# Design review: an antibody Fv against a cupin from the Terrabacteria group

Target, cupin (Terrabacteria group; possibly one domain of the protein): MYVIGWISQVSTGRCSMGPPVADRPFVITPKAAPTEDYSEDGTGAVVKHDLIARQVAPPNFAMRLFDIAPGEHTPYHQHPWEHEVFIVEGSGELRTIDTPQPFSTGEAVYVPPNTMHQFRNTGRNRLKFICVIPNSGDC

Starting antibody, heavy and light variable domains, each numbered sequentially along its own chain: VH: QVQLQQSRAELARPGASVKMSCKASGYTFTKAIIQWVKQRPGQALEWIGYILPENGITKNNQKFKDKATLTADKSSSTAYMQLSSLTSDDSAVYYCAREYLRRHYWGQGTTLTVSS VL: DIVLTQSPAILSVTPGDSVSLSCRASQSIYDYLHWYQQRSHESPRLLITYASFSESGIPSRFSGNGSGTDFTLNINSVETEDFGMYFCQQDLIGPSTFGGGTKLEIK

The two are predicted to dock like this:
Amino acid sequence: MYVIGWISQVSTGRCSMGPPVADRPFVITPKAAPTEDYSEDGTGAVVKHDLIARQVAPPNFAMRLFDIAPGEHTPYHQHPWEHEVFIVEGSGELRTIDTPQPFSTGEAVYVPPNTMHQFRNTGRNRLKFICVIPNSGDC
Amino acid sequence: QVQLQQSRAELARPGASVKMSCKASGYTFTKAIIQWVKQRPGQALEWIGYILPENGITKNNQKFKDKATLTADKSSSTAYMQLSSLTSDDSAVYYCAREYLRRHYWGQGTTLTVSS
Amino acid sequence: DIVLTQSPAILSVTPGDSVSLSCRASQSIYDYLHWYQQRSHESPRLLITYASFSESGIPSRFSGNGSGTDFTLNINSVETEDFGMYFCQQDLIGPSTFGGGTKLEIK
Repeated sequence: MYVIGWISQVSTGRCSMGPPVADRPFVITPKAAPTEDYSEDGTGAVVKHDLIARQVAPPNFAMRLFDIAPGEHTPYHQHPWEHEVFIVEGSGELRTIDTPQPFSTGEAVYVPPNTMHQFRNTGRNRLKFICVIPNSGDC
Repeated sequence: QVQLQQSRAELARPGASVKMSCKASGYTFTKAIIQWVKQRPGQALEWIGYILPENGITKNNQKFKDKATLTADKSSSTAYMQLSSLTSDDSAVYYCAREYLRRHYWGQGTTLTVSS
Repeated sequence: DIVLTQSPAILSVTPGDSVSLSCRASQSIYDYLHWYQQRSHESPRLLITYASFSESGIPSRFSGNGSGTDFTLNINSVETEDFGMYFCQQDLIGPSTFGGGTKLEIK
């Protein structure tokens, strides 16, 4: 279970939780990573894998993999940190307050801080993207 | 069970203000947008605005910019809408609605009657 | 503001009939069009999102199609519980707006 929301502790941007820092290189698969199903009904409509995130205490960034069913989307919201995204598989749209911007496999998406945004899967297959955020957003 | 329980019907005089509540239960309040919608009898629904309870950010329909003020209290999982400078045009049923992913849940509505 | 024009205003049918309800946007909203049902004295109920995606628990007789400016809600073999108001909503271009509604009533 991951903590949703923003908890300000120190200028480092880390939450109050302090898991052990990983001191050796490793490789991890999504199955082995902490996983959150955003759907309330357990269908796996929107799933986040915390690949390199607070469970290993990386010094600067959290890397997450999102896995989104056809026709589904992430929450429409904004927050004080940015997203840097790479589309691993599938196609969709970035929704903001402006015209939606389509994206597909192999493209990068940038979302500035404090920008309303939502990632929609507009394709027929699952959409998968890597999302990197600063540690201040990984609470 | 996701539930939005809205406050009771209000009767108000022209020029007054009222504050309605929308108490959320059955989910993590800060995960979802709370929207507010106005419905006068026999008329289309009108979108008033939304609030992001996590951080208090709001977006209002320009039509309601000086009419409606949206707030949220995370500790009580309650969203509020204050309507000011009431006129008879404000008589309507007001709904709050939770939007999370493709799942939308509506409150039962609060009826406001503005009469002298 | 985006105007959504619904037609017809009233549609009188017999249970078992199949019907189509129209919603037209004043400019392109891509597929950001959602359909709601509102029975008498009830809150709105979401049926279809993004023009064509059925919500969980919605009977398969409801379907939607369209993109850009022209959208249709289809109800195959209307049942007695289907009578009521139907609204379309767009939420792409602020402010979000609703159509005037179509009343589906028993003939």

All structures and binding outcomes below were computed, judged from how a model rated each interface; nothing was measured in the laboratory.

## Round 1: heavy-chain lysine 31 to serine, isoleucine 33 to valine and arginine 103 to leucine; light-chain tyrosine 30 to phenylalanine

With these four substitutions together, predicted binding was greatly reduced, and the starting antibody remained the baseline. In that baseline, heavy-chain Lys31 (CDR-H1) and Arg103 (CDR-H3) formed salt bridges with target Glu36 and Asp41. Heavy-chain Ile33 packed against target Tyr76, and light-chain Tyr30 (CDR-L1) against target Thr99 and Pro100. The model could not place the variant reliably, so no new contacts can be read. Losing two positive charges opposite acidic residues probably hurt, but the four effects cannot be separated.

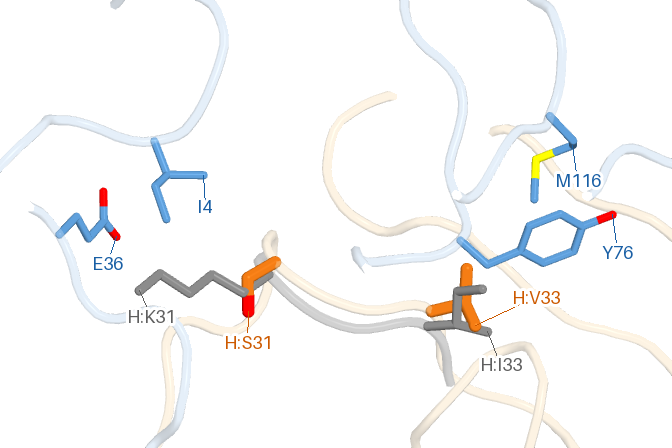
Heavy-chain lysine 31 to serine and isoleucine 33 to valine, laid onto the earlier pose, near target Glu36 and Tyr76; old side chains are gray, new ones orange and target residues blue. These views use one predicted model apiece and draw its polar contacts as dashes; some don't hold up in repeat predictions, and the text doesn't count them.

## Round 2: heavy-chain leucine 101 to aspartate

This single substitution was expected to reduce affinity severely, and the baseline stood. Leu101, in CDR-H3, had packed among target Tyr38, Val46, Thr74 and Pro75, while its backbone hydrogen-bonded to target His73. No dependable pose came back for the aspartate version. The likely reason is that a charged side chain is poorly suited to a largely hydrophobic setting.

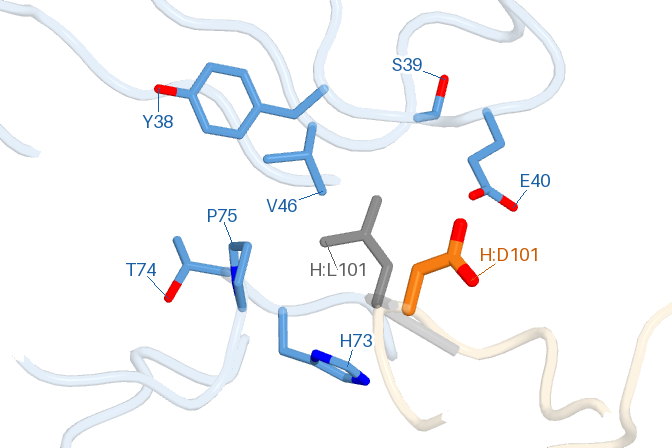
Heavy-chain leucine 101 to aspartate, with target Tyr38, Val46, Thr74 and Pro75 among the residues drawn.

## Round 3: heavy-chain lysine 31 to arginine

Predicted binding improved, and arginine 31 was carried into the baseline. The new side chain kept the salt bridge with target Glu36 and also packed on target Tyr38. Elsewhere, heavy-chain Glu99 gained a salt bridge with target Arg95, and heavy-chain Tyr100 gained packing on target Pro75. Arginine plausibly helped by preserving the positive charge while offering a larger surface.

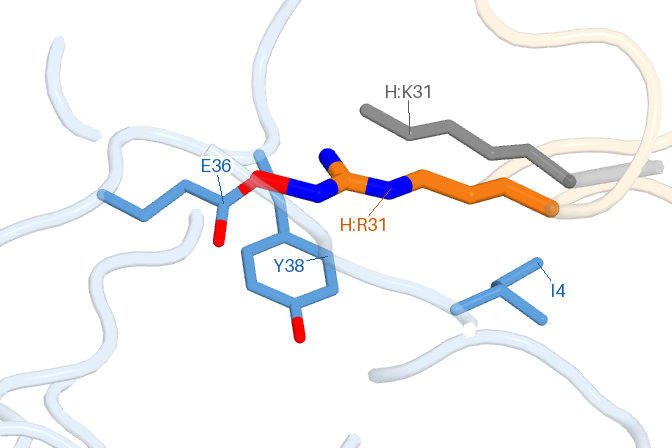
Heavy-chain lysine 31 to arginine, drawn with target Ile4, Glu36 and Tyr38.

## Round 4: heavy-chain glutamate 54 to tyrosine and arginine 102 to tyrosine

The pair reduced predicted binding and was not kept. Glu54, in CDR-H2, had made no steady contact; Tyr54 packed on target His79, Pro80 and Trp81. In CDR-H3, Arg102 had packed on target Glu72. Tyr102 still did, adding target Ala45 and a hydrogen bond from its own backbone to Glu72. Meanwhile, heavy-chain Ile57 lost its packing on target Gln78, and light-chain Tyr32 its hydrogen bond to target Arg120. Removing a positive charge beside Glu72 may have cost more than the added aromatic contacts returned, though the two substitutions were not tested apart.

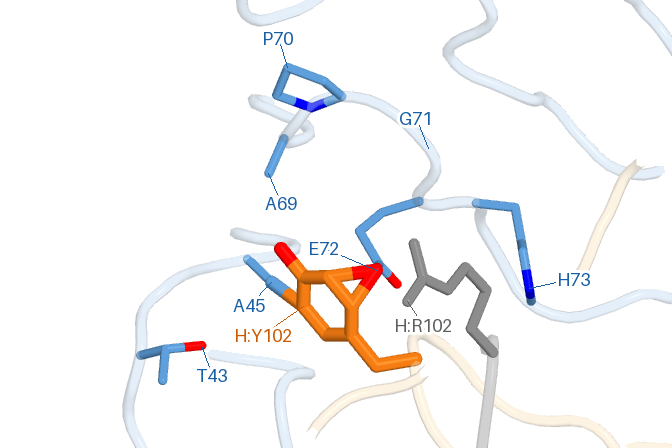
Heavy-chain arginine 102 to tyrosine, with target Ala45, Glu72 and His73 among the residues drawn.

## Round 5: heavy-chain glutamate 54 to lysine and arginine 102 to valine; light-chain tyrosine 30 to methionine and aspartate 31 to glutamine

This combination was predicted to bind far worse, leaving the baseline in place. Light-chain Asp31 had formed a salt bridge with target Arg120, despite lying near the like-charged target Glu93. Light-chain Tyr30 had packed on target Pro100, and heavy-chain Arg102 on target Glu72. The variant's pose was too uncertain to show what replaced them. Neutral side chains at heavy-chain 102 and light-chain 31 gave up charges that suited their neighbors, a possible but unisolated cause.

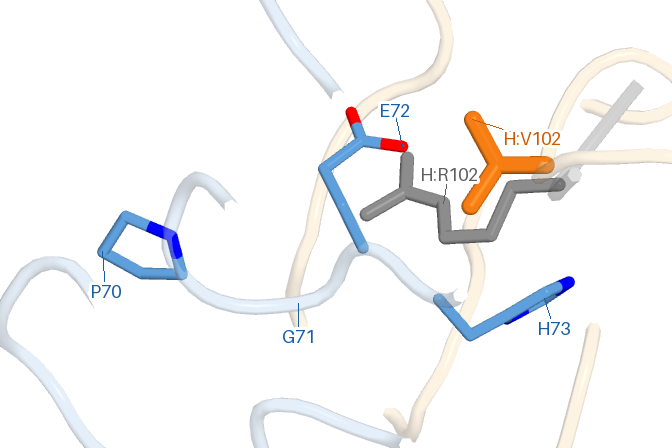
Heavy-chain arginine 102 to valine, with target Pro70, Gly71, Glu72 and His73.

## Round 6: heavy-chain tyrosine 50 to alanine and leucine 101 to threonine

Predicted affinity fell, so neither substitution was adopted. Tyr50, in CDR-H2, had packed on target Met116; Ala50 touched nothing steadily. Thr101 kept target Tyr38 and Pro75 but lost Val46, Thr74 and the backbone hydrogen bond to His73. Heavy-chain Tyr100 also lost the hydrogen bond from its side chain to the backbone of target Tyr38. Both replacements are smaller, which probably left less surface buried; their shares are unknown.

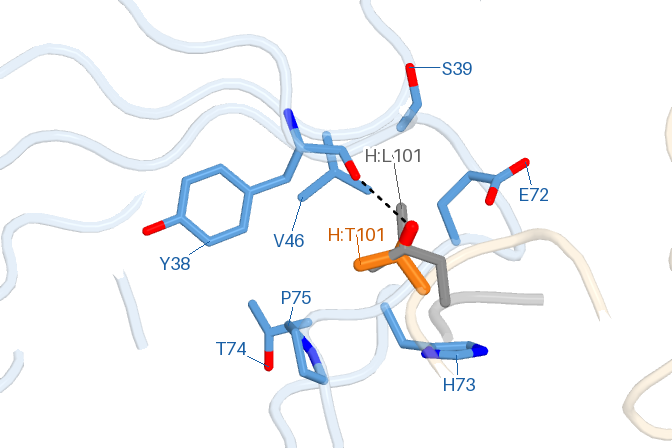
Heavy-chain leucine 101 to threonine, with target Tyr38, Val46, His73 and Pro75 among the residues drawn.

## Round 7: light-chain isoleucine 93 to leucine

Predicted binding was essentially unchanged, and the baseline was retained. This CDR-L3 residue had no steady target contact before or after, which fits the flat result.

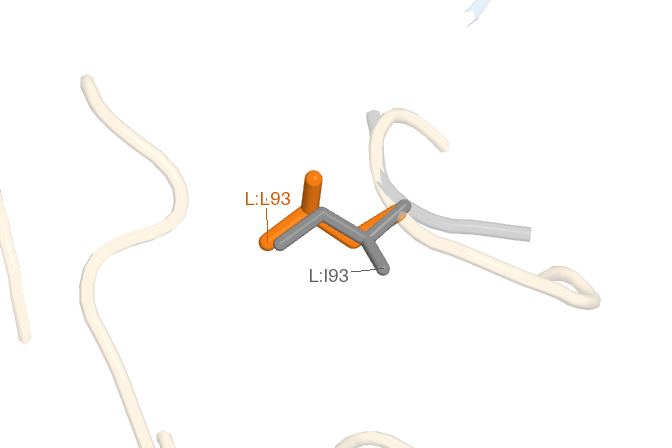
Light-chain isoleucine 93 to leucine, with no target residue close enough to be drawn.

## Round 8: heavy-chain isoleucine 33 to glutamine and light-chain tyrosine 30 to glutamine

Together these were expected to enhance affinity, and both entered the baseline. The side chain of heavy-chain Gln33 hydrogen-bonded to the backbone of target Tyr76, where isoleucine had only packed. Light-chain Gln30 still packed on target Pro100. Heavy-chain Arg103 gained a salt bridge with target Glu72, while heavy-chain Glu99 lost its own with Arg95 and light-chain Tyr32 let go of Arg120. The polar group at heavy-chain 33 may explain the gain, but the pair was never split.

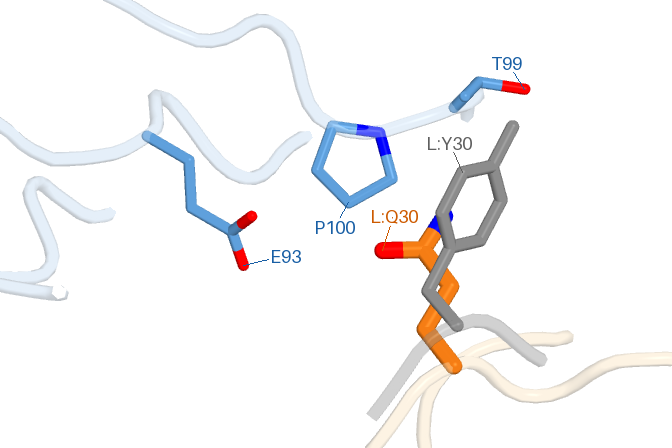
Light-chain tyrosine 30 to glutamine, with target Glu93, Thr99 and Pro100.

## Round 9: heavy-chain arginine 31 to glycine and asparagine 55 to aspartate

Predicted binding was reduced, and the baseline held. Arg31 had formed salt bridges with target Glu36 and Glu40 and packed on Tyr38; Gly31 retained none of this. Asn55, in CDR-H2, had used its side chain to hydrogen-bond to the backbone of target Gln78, whereas Asp55 made only marginal contact there. The missing charge and side chain at position 31 are a reasonable explanation, with an uncertain share from position 55.

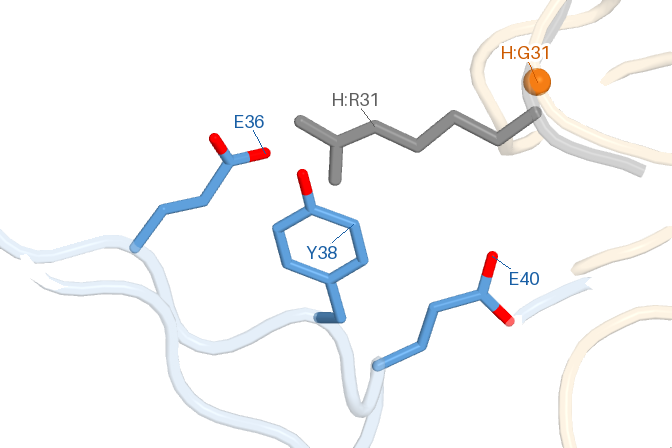
Heavy-chain arginine 31 to glycine, with target Glu36, Tyr38 and Glu40.

## Round 10: heavy-chain isoleucine 57 to valine, glutamate 99 to threonine and histidine 104 to methionine; light-chain glycine 94 to leucine

The four substitutions improved predicted binding and all joined the baseline. Val57 packed on target Gln78 just as isoleucine had. The other three positions had no steady target contact before or after. Some neighboring contacts even vanished, including the salt bridge between heavy-chain Arg103 and target Glu72. The contacts do not explain this gain, and no single substitution can claim it.

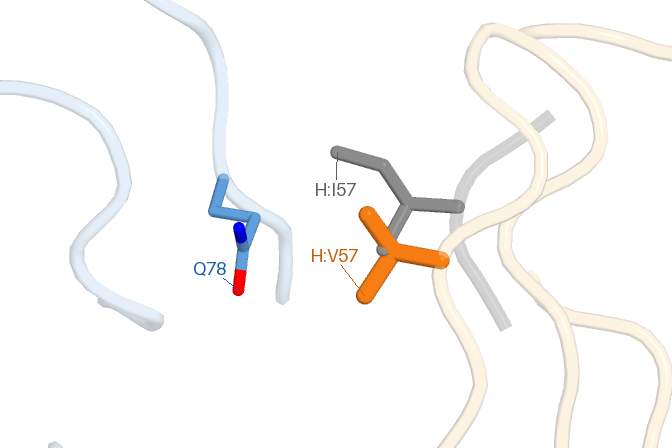
Heavy-chain isoleucine 57 to valine, drawn with target Gln78.

## Round 11: light-chain glutamate 55 to glutamine and isoleucine 93 to leucine

Predicted affinity stayed about the same, so the baseline did not move. Position 55, in CDR-L2, made no steady contact with either residue, and Leu93 only grazed target Ile97. Such peripheral positions seem to offer little leverage.

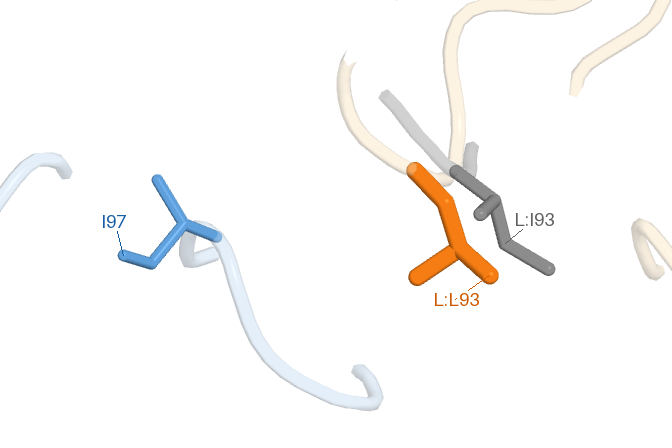
Light-chain isoleucine 93 to leucine, drawn with target Ile97.

## Round 12: heavy-chain leucine 101 to isoleucine and light-chain phenylalanine 53 to isoleucine

No meaningful change in predicted binding followed, and the baseline was kept. Heavy-chain Ile101 still packed on target Tyr38, Val46 and Pro75, though it lost Thr74 and the backbone hydrogen bond to His73. Light-chain Ile53 (CDR-L2) packed on target Gly71 as phenylalanine had. Retaining hydrophobic bulk at both positions probably limited the damage.

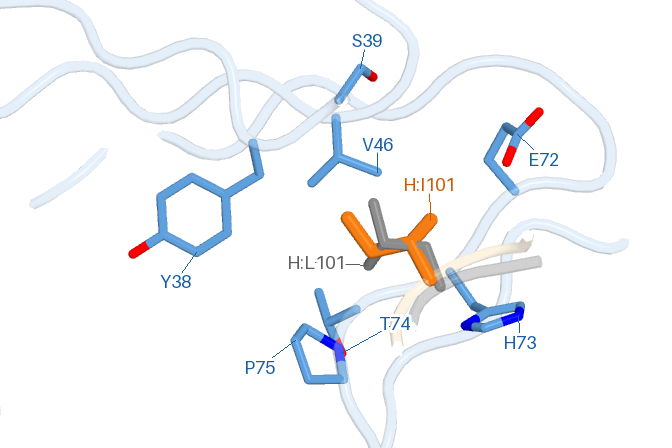
Heavy-chain leucine 101 to isoleucine, with target Tyr38, Val46, His73 and Pro75 among the residues drawn.

## Round 13: heavy-chain arginine 31 to glycine, glutamine 33 to alanine and tyrosine 100 to histidine; light-chain aspartate 91 to glutamate

Predicted binding dropped sharply, and none of the four was carried forward. Gly31 lost the salt bridge with target Glu36, and Ala33 the hydrogen bond to the backbone of Tyr76. His100 kept its hydrogen bond to the backbone of target Tyr38 but no longer packed on that residue. Light-chain Glu91 (CDR-L3) preserved both the salt bridge and the backbone hydrogen bond to target Arg95. The antibody also shifted on the target. Stripping polar and charged groups from CDR-H1 is a likely contributor.

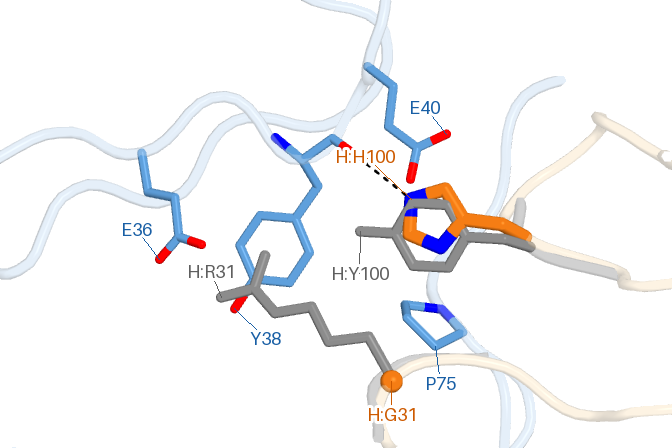
Heavy-chain tyrosine 100 to histidine and arginine 31 to glycine, with target Glu36, Tyr38, Glu40 and Pro75.

## Round 14: heavy-chain leucine 101 to lysine and light-chain aspartate 91 to glutamate

A large loss of predicted affinity resulted, and the baseline survived. Lys101 packed on target Glu72 but gave up Tyr38, Val46, Thr74, Pro75 and the backbone hydrogen bond to His73. Heavy-chain Tyr100 also lost its contacts with target Tyr38. Light-chain Glu91 again kept its links to Arg95. The charge at heavy-chain 101 is the likelier culprit, though glutamate 91 was not tested alone.

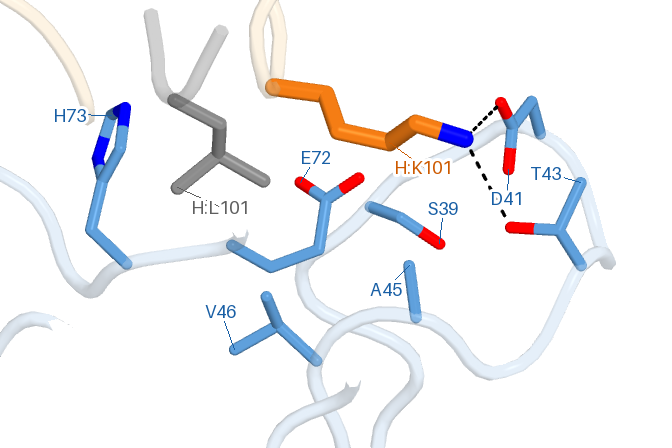
Heavy-chain leucine 101 to lysine, with target Val46, Glu72 and His73 among the residues drawn.

## Round 15: light-chain isoleucine 93 to leucine

On the current baseline, this substitution left predicted binding unchanged and was not adopted. Leu93 made only a marginal contact with target Ile97, consistent with a position of little influence.

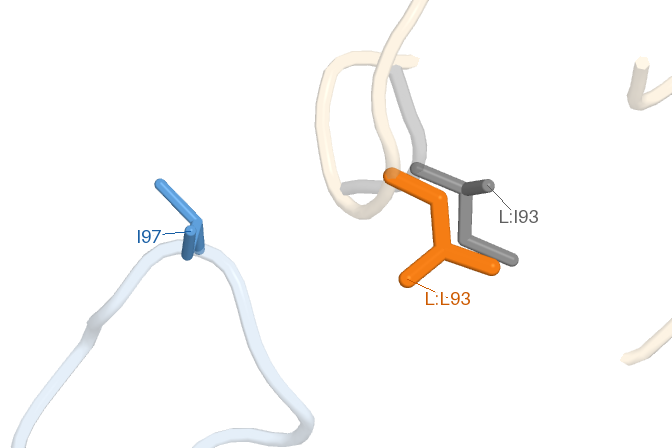
Light-chain isoleucine 93 to leucine, with target Ile97.

## Round 16: heavy-chain glutamine 33 to lysine and light-chain tyrosine 50 to serine

Predicted binding was reduced, and the baseline remained. Lys33 lost the hydrogen bond to the backbone of target Tyr76 and made only slight contact with that residue. Light-chain Tyr50, in CDR-L2, had packed on target His73 and Arg120; Ser50 hydrogen-bonded to Arg120 instead. The smaller serine probably sacrificed useful packing, but lysine 33 may share the blame.

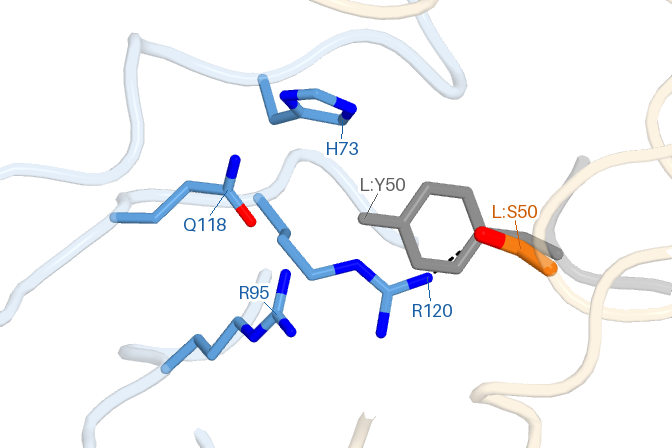
Light-chain tyrosine 50 to serine, with target His73, Arg95, Gln118 and Arg120.

## Round 17: heavy-chain tyrosine 27 to arginine and tyrosine 50 to arginine; light-chain tyrosine 32 to phenylalanine and tyrosine 50 to serine

This set was expected to reduce affinity greatly, and it was set aside. Heavy-chain Arg27 gained packing and a hydrogen bond to the backbone of target Glu40, but Arg50 nearly lost Met116. Light-chain Phe32 lost the hydrogen bond to target Glu93, and Ser50 made no steady contact. The whole antibody shifted. Losing tyrosine's combination of aromatic surface and polar hydroxyl at several positions probably mattered, without showing which loss dominated.

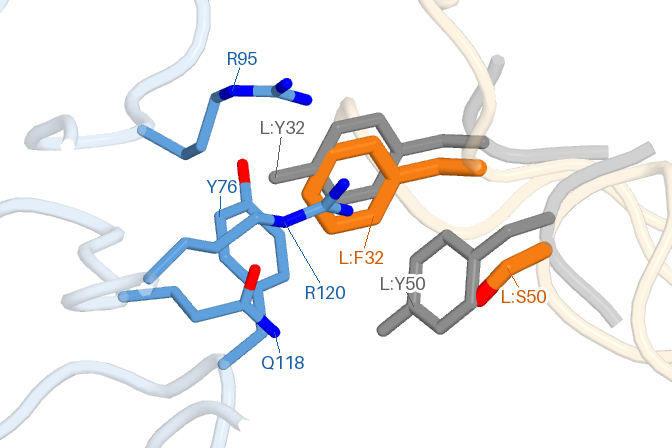
Light-chain tyrosine 32 to phenylalanine and tyrosine 50 to serine, with the old binder laid onto the new pose and target Tyr76, Arg95, Gln118 and Arg120 drawn.

## The final design

The best design was the baseline set in round 10, combining the substitutions from rounds 3, 8 and 10. Its predicted binding was far better than that of the starting antibody.

Final antibody, heavy and light variable domains: VH: QVQLQQSRAELARPGASVKMSCKASGYTFTRAQIQWVKQRPGQALEWIGYILPENGVTKNNQKFKDKATLTADKSSSTAYMQLSSLTSDDSAVYYCARTYLRRMYWGQGTTLTVSS VL: DIVLTQSPAILSVTPGDSVSLSCRASQSIQDYLHWYQQRSHESPRLLITYASFSESGIPSRFSGNGSGTDFTLNINSVETEDFGMYFCQQDLILPSTFGGGTKLEIK

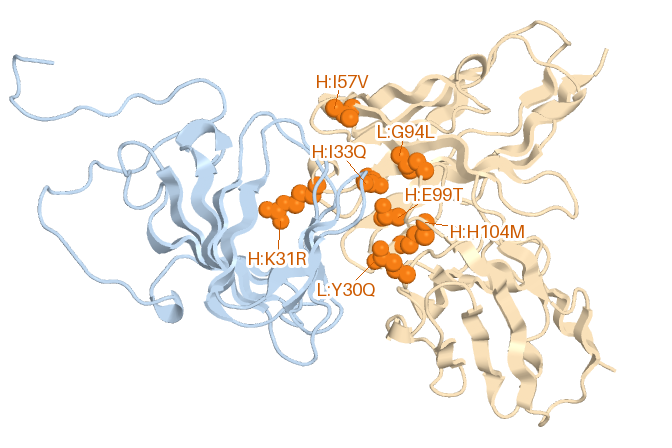
The whole final complex, with the target pale blue, the binder pale orange and side chains that differ from the start shown as orange spheres.

## What this target wants from a binder

The predictions favor a hydrophobic residue at heavy-chain 101, set among target Tyr38, Val46, Thr74 and Pro75. Leucine served best, isoleucine was tolerated alongside another substitution, and aspartate alone was severely damaging. Threonine and lysine also appeared in weaker designs, but with partners.

At heavy-chain 31, a positive charge facing target Glu36 is favored, with arginine ahead of lysine; glycine and serine occurred only in combinations that lost. Heavy-chain 33 seems to suit glutamine, which reaches the backbone of target Tyr76, though that gain was shared. Arginines at heavy-chain 102 and 103 sit sensibly near acidic target residues, and neutral replacements appeared only in weaker sets.

Tyrosines at heavy-chain 50 and light-chain 32 and 50 look worth keeping for their contacts with Met116, Glu93 and His73, respectively, although none was tested alone. Light-chain 93 is permissive between isoleucine and leucine. The clearest thing to avoid is a negative charge at heavy-chain 101; more tentatively, avoid removing positive charge opposite the target's acidic residues.